# Fitting a nanobody to a plasmid stabilization protein

This site on a plasmid stabilization system protein from Sphingobacteriaceae poses a mixed chemical problem. It presents aromatic and aliphatic side chains alongside glutamates, threonines and amides, so a binder must cover greasy surface while leaving polar groups with either a partner or access to water.

Target sequence: MSHPISVSKTALETFETIRNQIRERLGKKAVEDFERNTIKILTLIQQSPYMYKETELNPNIRKGLIKKVSSVFYEIKSDRIEVLFFWDNRQEPML

Starting nanobody: QVQLQESGGGLVQPGGSLRLSCIASGRTSSIYAMGWFRQVPGKERTFVSGIVWDYGYTYYVNSVKGRFTISRDRAKNTVYLQMNSLKPEDTAVYYCAARSASTGKNYWGQGTQVTVSS

The two are predicted to dock like this:
Amino acid sequence: MSHPISVSKTALETFETIRNQIRERLGKKAVEDFERNTIKILTLIQQSPYMYKETELNPNIRKGLIKKVSSVFYEIKSDRIEVLFFWDNRQEPML
Amino acid sequence: QVQLQESGGGLVQPGGSLRLSCIASGRTSSIYAMGWFRQVPGKERTFVSGIVWDYGYTYYVNSVKGRFTISRDRAKNTVYLQMNSLKPEDTAVYYCAARSASTGKNYWGQGTQVTVSS
Repeated sequence: MSHPISVSKTALETFETIRNQIRERLGKKAVEDFERNTIKILTLIQQSPYMYKETELNPNIRKGLIKKVSSVFYEIKSDRIEVLFFWDNRQEPML
Repeated sequence: QVQLQESGGGLVQPGGSLRLSCIASGRTSSIYAMGWFRQVPGKERTFVSGIVWDYGYTYYVNSVKGRFTISRDRAKNTVYLQMNSLKPEDTAVYYCAARSASTGKNYWGQGTQVTVSS
């Protein structure tokens, strides 16, 4: 049985910020594509939580890719998959 | 609207230690990651170490693993970099950085010089 996905407050805020940046730069069609691709990636993570490589942050923290625009960081916990934050890949890396 | 102020840089002999501090002020509630970068004149600024603010998870580039330790004091909005076993190649300007969830931007301090020399 797959674990439920939990989305942290930081994850919601970072997602909204990236979505707003996409709207400003590329318009509504690009926002819709981003939202659809995000749902697709989260669904895949729920089905196969270990499909992405571990990060150096922690063996249980993995980084999924949402096209080339964004990454999603998530942690596999015993009872859930927690989405920690979204990262804009076009900015200077910090993790 | 996040201001960062570094301190703790200086001149030290090889093998020595320094502790850098960076205090964040302003609109800090949205900061979800802080860390340290360094820059040698004529080269791009490079990442050194970071910490995920709420969870405390840490990351280090390979060249500093085992020698540098990043930590935070959430009550003081402060991140630290304990730098041990310093080498001449660690000589650089060290910048504190903070990443805001609400703006998506990195905020930077003014930098603090670390010089490792005999």

Numbering is sequential along each chain and follows no antibody scheme. All structures and binding outcomes here are computed predictions, and none has been measured. Each candidate is made from the incumbent, the best design so far, and is compared with it.

1. Y55E, in CDR2, scores far below the starting design. The binder's Tyr55 hydrogen-bonds to target Glu82 and rests against target Leu84. Glutamate removes the ring and would bring a negative charge close to another, a likely reason why the candidate cannot be placed reliably on the target.

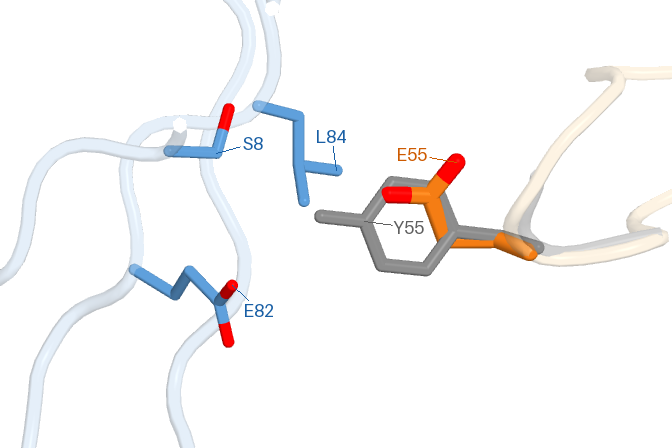
Y55E beside target Ser8, Glu82 and Leu84, with the old side chain in gray, the new one in orange and target residues in blue. These views use one predicted model apiece and draw its polar contacts as dashes; the text counts only contacts that most of the models share.

2. R99K+G104R, both in CDR3, gives a large predicted loss. The binder's Arg99 lies against target Trp87, Gln91 and Met94, and hydrogen-bonds to Gln91 and the Glu92 backbone. The binder's Gly104 also bonds to Gln91, through its backbone. Shortening one side chain while adding a long one nearby may upset this network, but no dependable complex emerges to separate the effects.

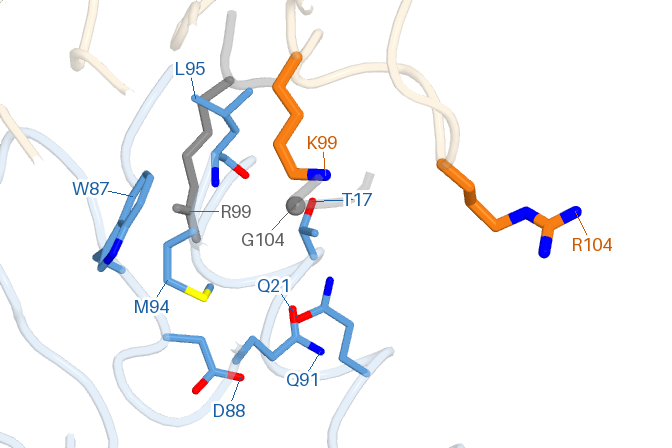
R99K+G104R with target Thr17, Gln21, Trp87, Gln91 and Met94.

3. Y32W+S102R is disfavored by the calculation. In CDR1, Tyr32 bridges the target's helix, at Thr10 and Thr14, and its strand, at Phe85 and Trp87. In CDR3, the Ser102 backbone bonds to target Thr17. Both replacements are bulkier and either could crowd the helix, though their positions remain uncertain.

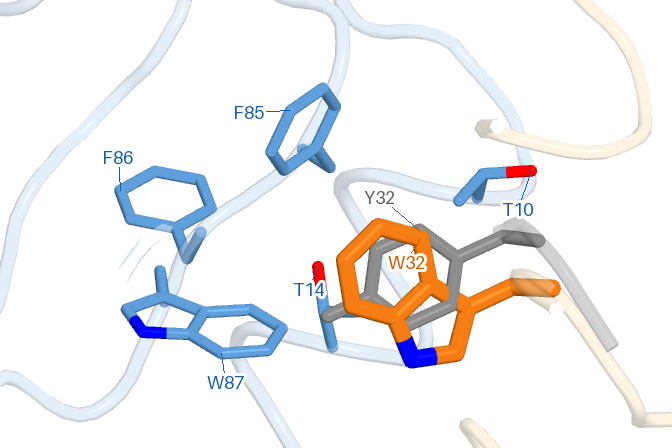
Y32W among target Thr10, Thr14, Phe85 and Trp87.

4. Y32I+A101F scores below the incumbent. Isoleucine gives up the flat ring with which the binder's Tyr32 spans helix and strand. Phenylalanine adds a ring in CDR3, where little Ala101 touches target Glu13 and bonds through its backbone to target Thr17. Without a trustworthy model, lost packing and new crowding are both plausible causes.

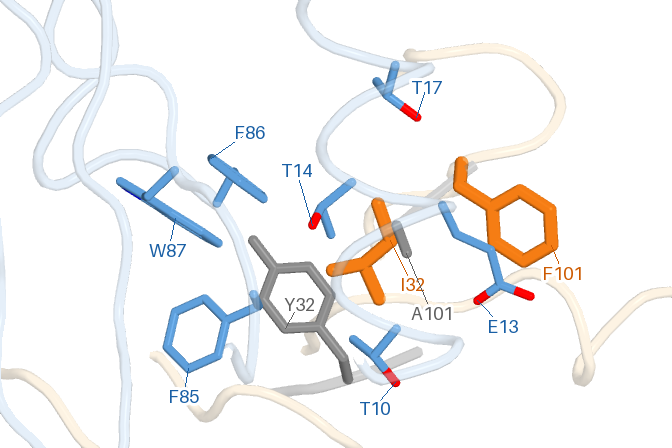
Y32I+A101F with target Thr10, Glu13, Thr17, Phe85 and Trp87.

5. S102T+G104R is strongly disfavored. The original CDR3 residues use their backbones to bond to target Thr17 and Gln91, respectively, so the shape of the loop probably matters. Branched threonine or long, charged arginine could alter that shape, and the calculation finds no convincing way to seat the candidate.

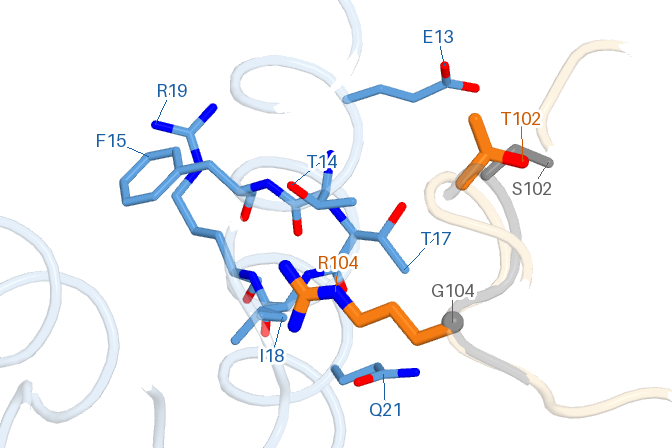
S102T+G104R laid onto the incumbent's pose, near target Glu13, Thr17, Ile18 and Gln21.

6. R99K alone brings a predicted loss. Lysine keeps the charge but lacks arginine's flat guanidinium group, which may help the binder settle against target Trp87 and Gln91 in this background. Its contacts cannot be assigned with confidence. The loss is smaller than in candidate 2, suggesting that G104R does additional harm there.

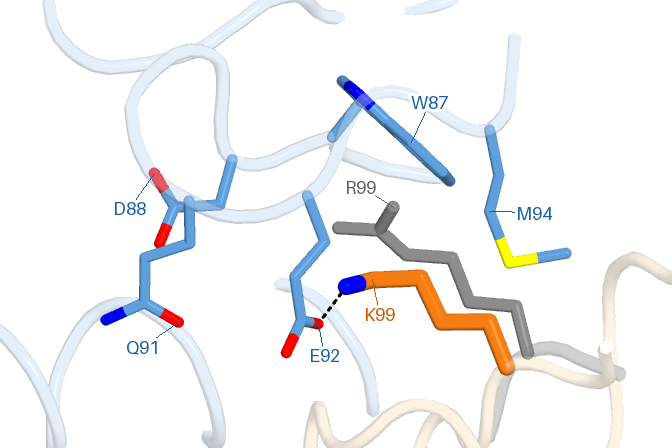
R99K beside target Trp87, Gln91, Glu92 and Met94.

7. G104N scores about level with the incumbent and is not kept. Binder position 104 gives up its backbone bond to target Gln91, and the asparagine instead leans on target Thr17 and Ile18. The binder's Asn106 gains contact with target Met94, while its Ser102 loses the bond to Thr17. These exchanges seem to cancel, so glycine is not the only workable residue here.

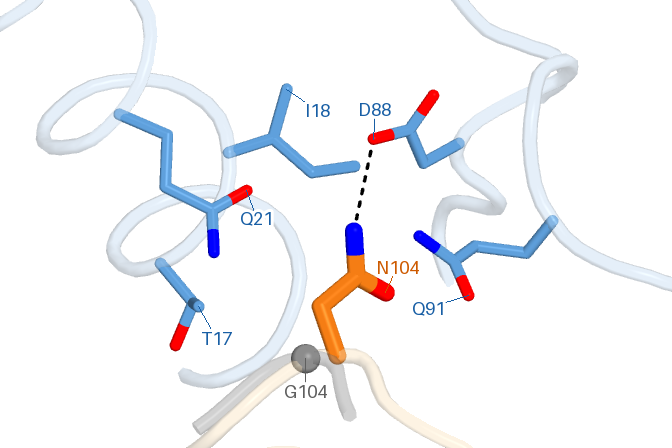
G104N with target Thr17, Ile18, Gln21 and Gln91.

8. Y32K+Y57V produces a large predicted loss. In CDR2, Tyr57 lies against target Asn58 and Ile61 and hydrogen-bonds to target Glu75, a bond that valine's side chain cannot make. Lysine at binder position 32 would put a charge where a ring meets the target's aromatics. The complex is poorly defined, and either mutation or both may be responsible.

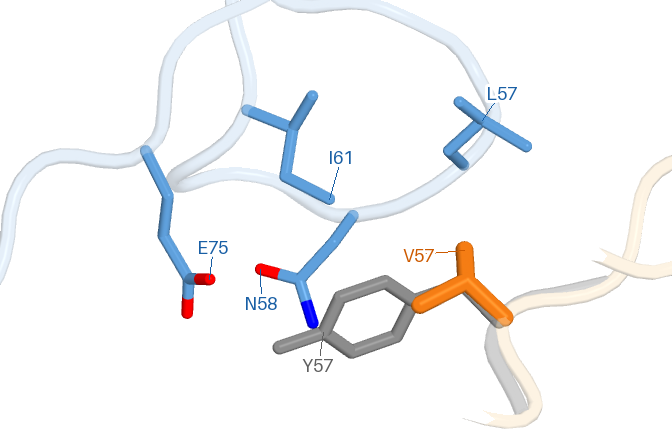
Y57V laid onto the incumbent's pose, beside target Leu57, Asn58, Ile61 and Glu75.

9. Y32W by itself scores below the incumbent, so this mutation is costly even without S102R. No reliable structure shows why. Tryptophan is still aromatic, but its double ring may fit poorly where tyrosine sits between the target's helical threonines and its Phe85 and Trp87.

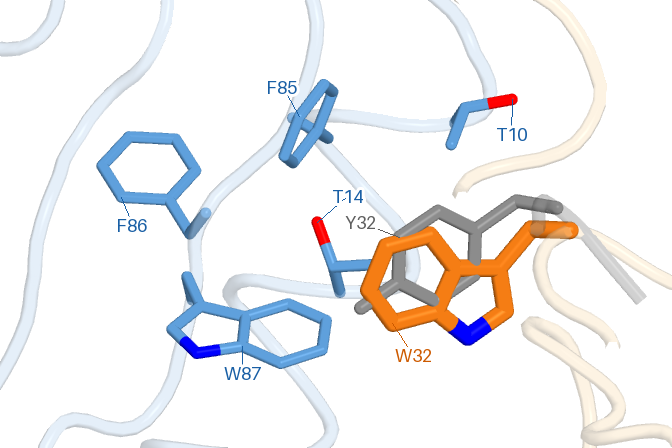
Y32W with target Thr10, Thr14, Phe85, Phe86 and Trp87.

10. G104Q+N106K is disfavored. In CDR3, Gly104 supplies a backbone bond to target Gln91, while Asn106 only grazes target Gln91, Glu92 and Met94. Lysine might be expected to pair with Glu92, but no credible arrangement emerges to support that. The original contacts do not reveal which mutation is at fault.

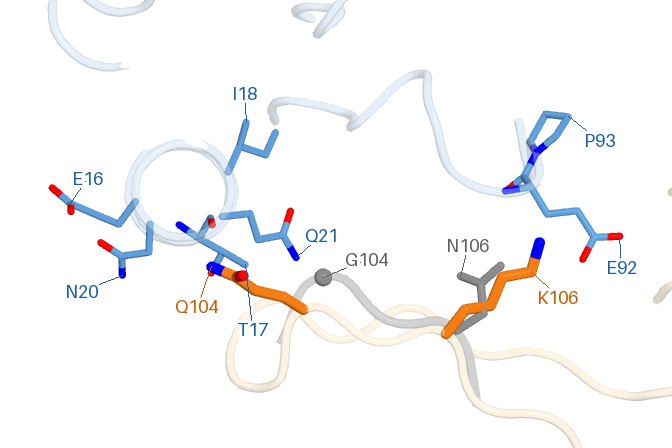
G104Q+N106K laid onto the incumbent's pose, with target Thr17, Gln21, Glu92 and Pro93.

11. R99G leads to a predicted loss. Glycine removes the whole side chain that covers target Trp87, Gln91 and Met94, and it makes the binder's backbone more flexible. An unfilled space and a looser CDR3 are reasonable explanations, although the binding geometry is unresolved.

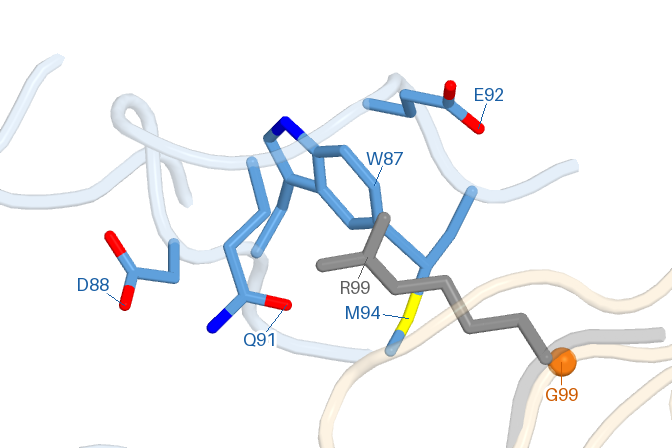
R99G near target Trp87, Gln91, Glu92 and Met94.

12. Y57F scores below the incumbent, which is still the starting design. The binder loses only a hydroxyl, the group suited to bonding with target Glu75, yet its placement becomes uncertain. This suggests that the polar tip of the tyrosine matters and that a ring alone is not enough.

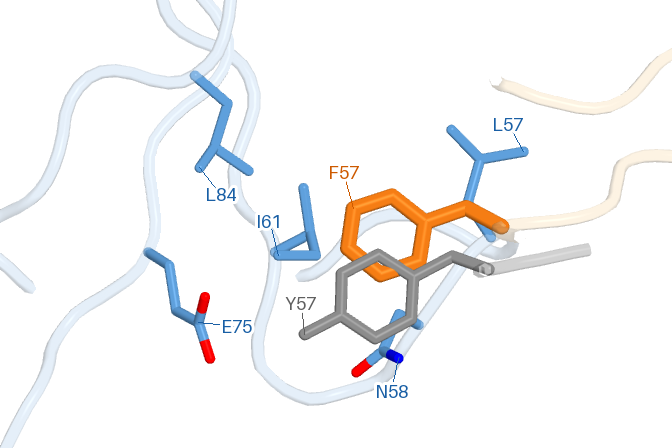
Y57F beside target Asn58, Ile61, Glu75 and Leu84.

13. V52I+R99K gives a predicted gain and becomes the incumbent. In CDR2, Ile52 keeps valine's contact with target Phe85 but not with Leu95. Lys99 reproduces arginine's packing against target Trp87, Gln91 and Met94, along with its bonds to Gln91 and the Glu92 backbone. Elsewhere, the binder's Ala33 now touches target Met94, its Tyr59 bonds to the Met94 backbone, and its Asn106 meets target Glu92. In the framework, Arg45 loses its salt bridge to Glu92, Phe37 leaves that same glutamate, and Phe47 leaves Met94. Since R99K alone is disfavored, V52I makes the difference when lysine is present, perhaps by shifting how the nanobody sits. Whether it would help alongside arginine is untested.

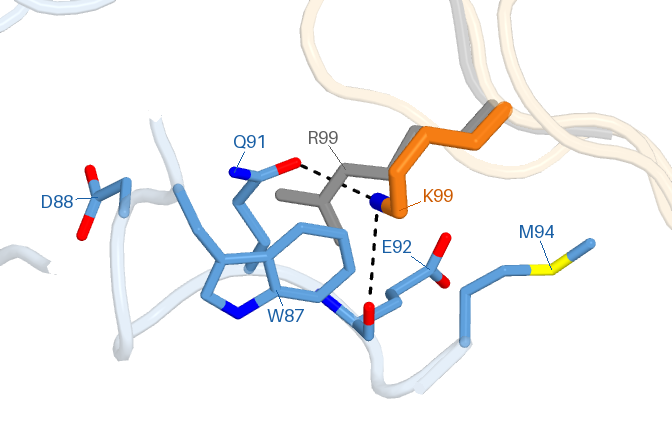
R99K with target Trp87, Asp88, Gln91, Glu92 and Met94.

14. Y57R+T58L scores far below the new incumbent. The binder's Tyr57 lies against target Ile61 and Glu75 and bonds to the latter, while its Thr58 only brushes target Leu57. Arginine could in principle pair with Glu75, but the candidate has no well-defined fit. Charge may be a poor substitute for tyrosine's ring and hydroxyl, though the leucine could also contribute.

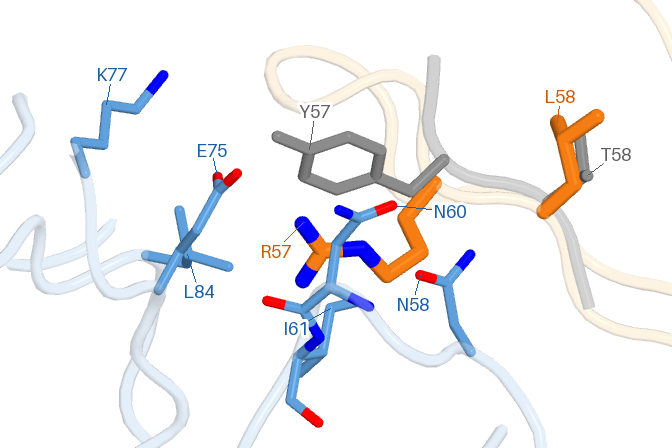
Y57R+T58L laid onto the incumbent's pose, near target Asn58, Ile61, Glu75 and Lys77.

15. A33L is strongly favored by the calculation and is carried forward with V52I+R99K. In CDR1, Ala33 reaches only target Met94, whereas leucine reaches target Trp87, Met94 and Leu95. A larger aliphatic side chain probably fills space within this hydrophobic cluster and shields it from water. That appears to outweigh the loss of a backbone bond from the binder's Thr103 to target Gln21.

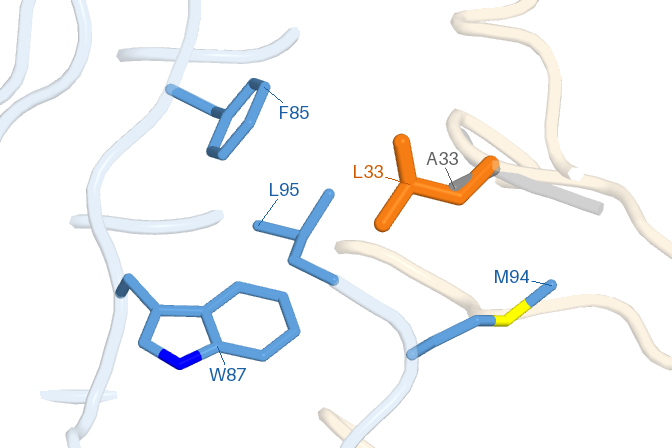
A33L among target Phe85, Trp87, Met94 and Leu95.

16. L33W brings a large predicted loss, so leucine stays. Despite its size, the binder's Trp33 touches only target Met94, giving up Trp87 and Leu95. The binder's Ala97 also loses contact with Met94, although its Tyr32 picks up Trp87. The rigid indole seems unable to enter the space that leucine fills.

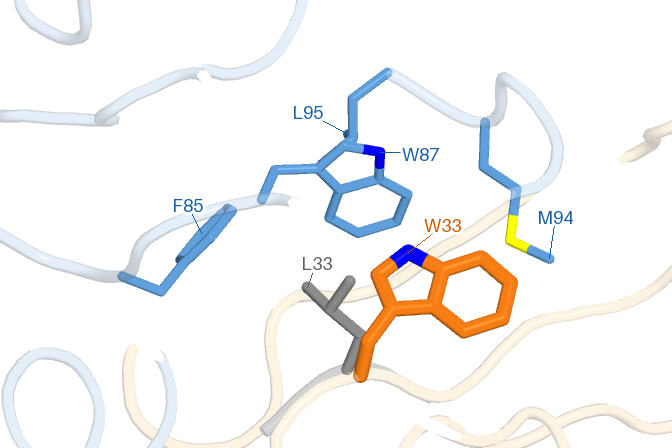
L33W with target Phe85, Trp87, Met94 and Leu95.

17. Y59K+A101I scores far below the incumbent and is dropped. In CDR2, Tyr59 covers target Leu57 and Leu95 and bonds to the Met94 backbone. Lysine still touches Leu95 and bonds to its backbone, but loses the other contacts and brings a positive charge near target Lys63. In CDR3, Ile101 keeps alanine's contacts and adds target Thr10 and Thr14. Meanwhile, the binder's Tyr32 trades target Thr10 and Phe85 for Trp87, and its Ser30 loses a bond to target Glu13. The binder's Phe47 and Ile52 regain target Met94 and Leu95, respectively. Charge repulsion and displacement of Tyr32 could each explain the loss, and this pair cannot distinguish them.

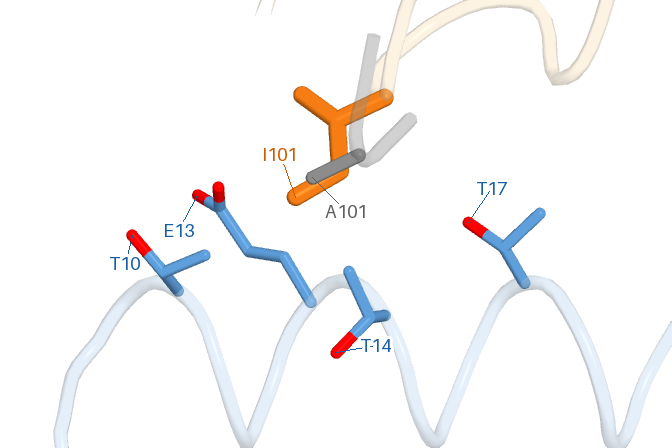
A101I beside target Thr10, Glu13, Thr14 and Thr17.

The best design overall carries A33L+V52I+R99K. It scores far above the starting nanobody, and its interface is predicted with confidence.

Final nanobody: QVQLQESGGGLVQPGGSLRLSCIASGRTSSIYLMGWFRQVPGKERTFVSGIIWDYGYTYYVNSVKGRFTISRDRAKNTVYLQMNSLKPEDTAVYYCAAKSASTGKNYWGQGTQVTVSS

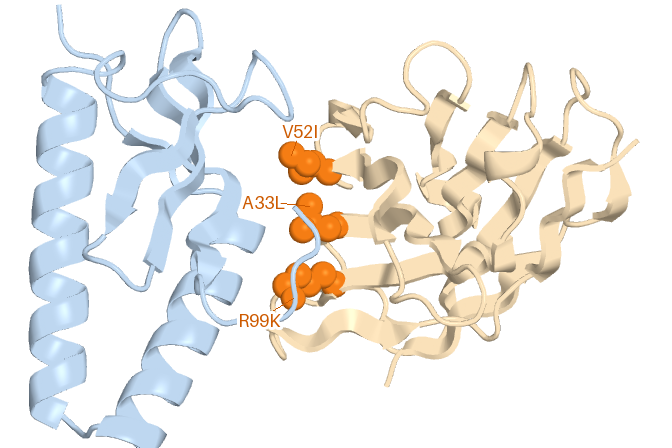
The final complex, with the target in pale blue, the binder in pale orange and the side chains from A33L+V52I+R99K as orange spheres.

Against this target, the predictions favor aliphatic side chains sized to fit the hydrophobic patch. Leucine at binder position 33 covers target Trp87, Met94 and Leu95, where alanine appears too small and tryptophan too large. Isoleucine at 52 meets target Phe85. Position 99 suits a long, positively charged side chain that lies along target Trp87 and bonds to Gln91 and the Glu92 backbone, with lysine favored only in the company of Ile52.

Around that patch, the predictions favor keeping the binder's tyrosines. Tyr55 and Tyr57 combine packing with hydrogen bonds to target Glu82 and Glu75, and Tyr32 spans helix and strand. Tyr59 covers the target's loop leucines, though the evidence for it comes from a paired mutation. The small CDR3 residues at 101 and 102 hold target Thr17 through their backbones, and no candidate that enlarges them is favored, although each also carries another mutation. The changes to avoid are an acid facing target Glu82, removal of the hydroxyl at binder position 57, tryptophan at 32 or 33, glycine at 99, and probably arginine at 104 or a positive charge beside target Lys63.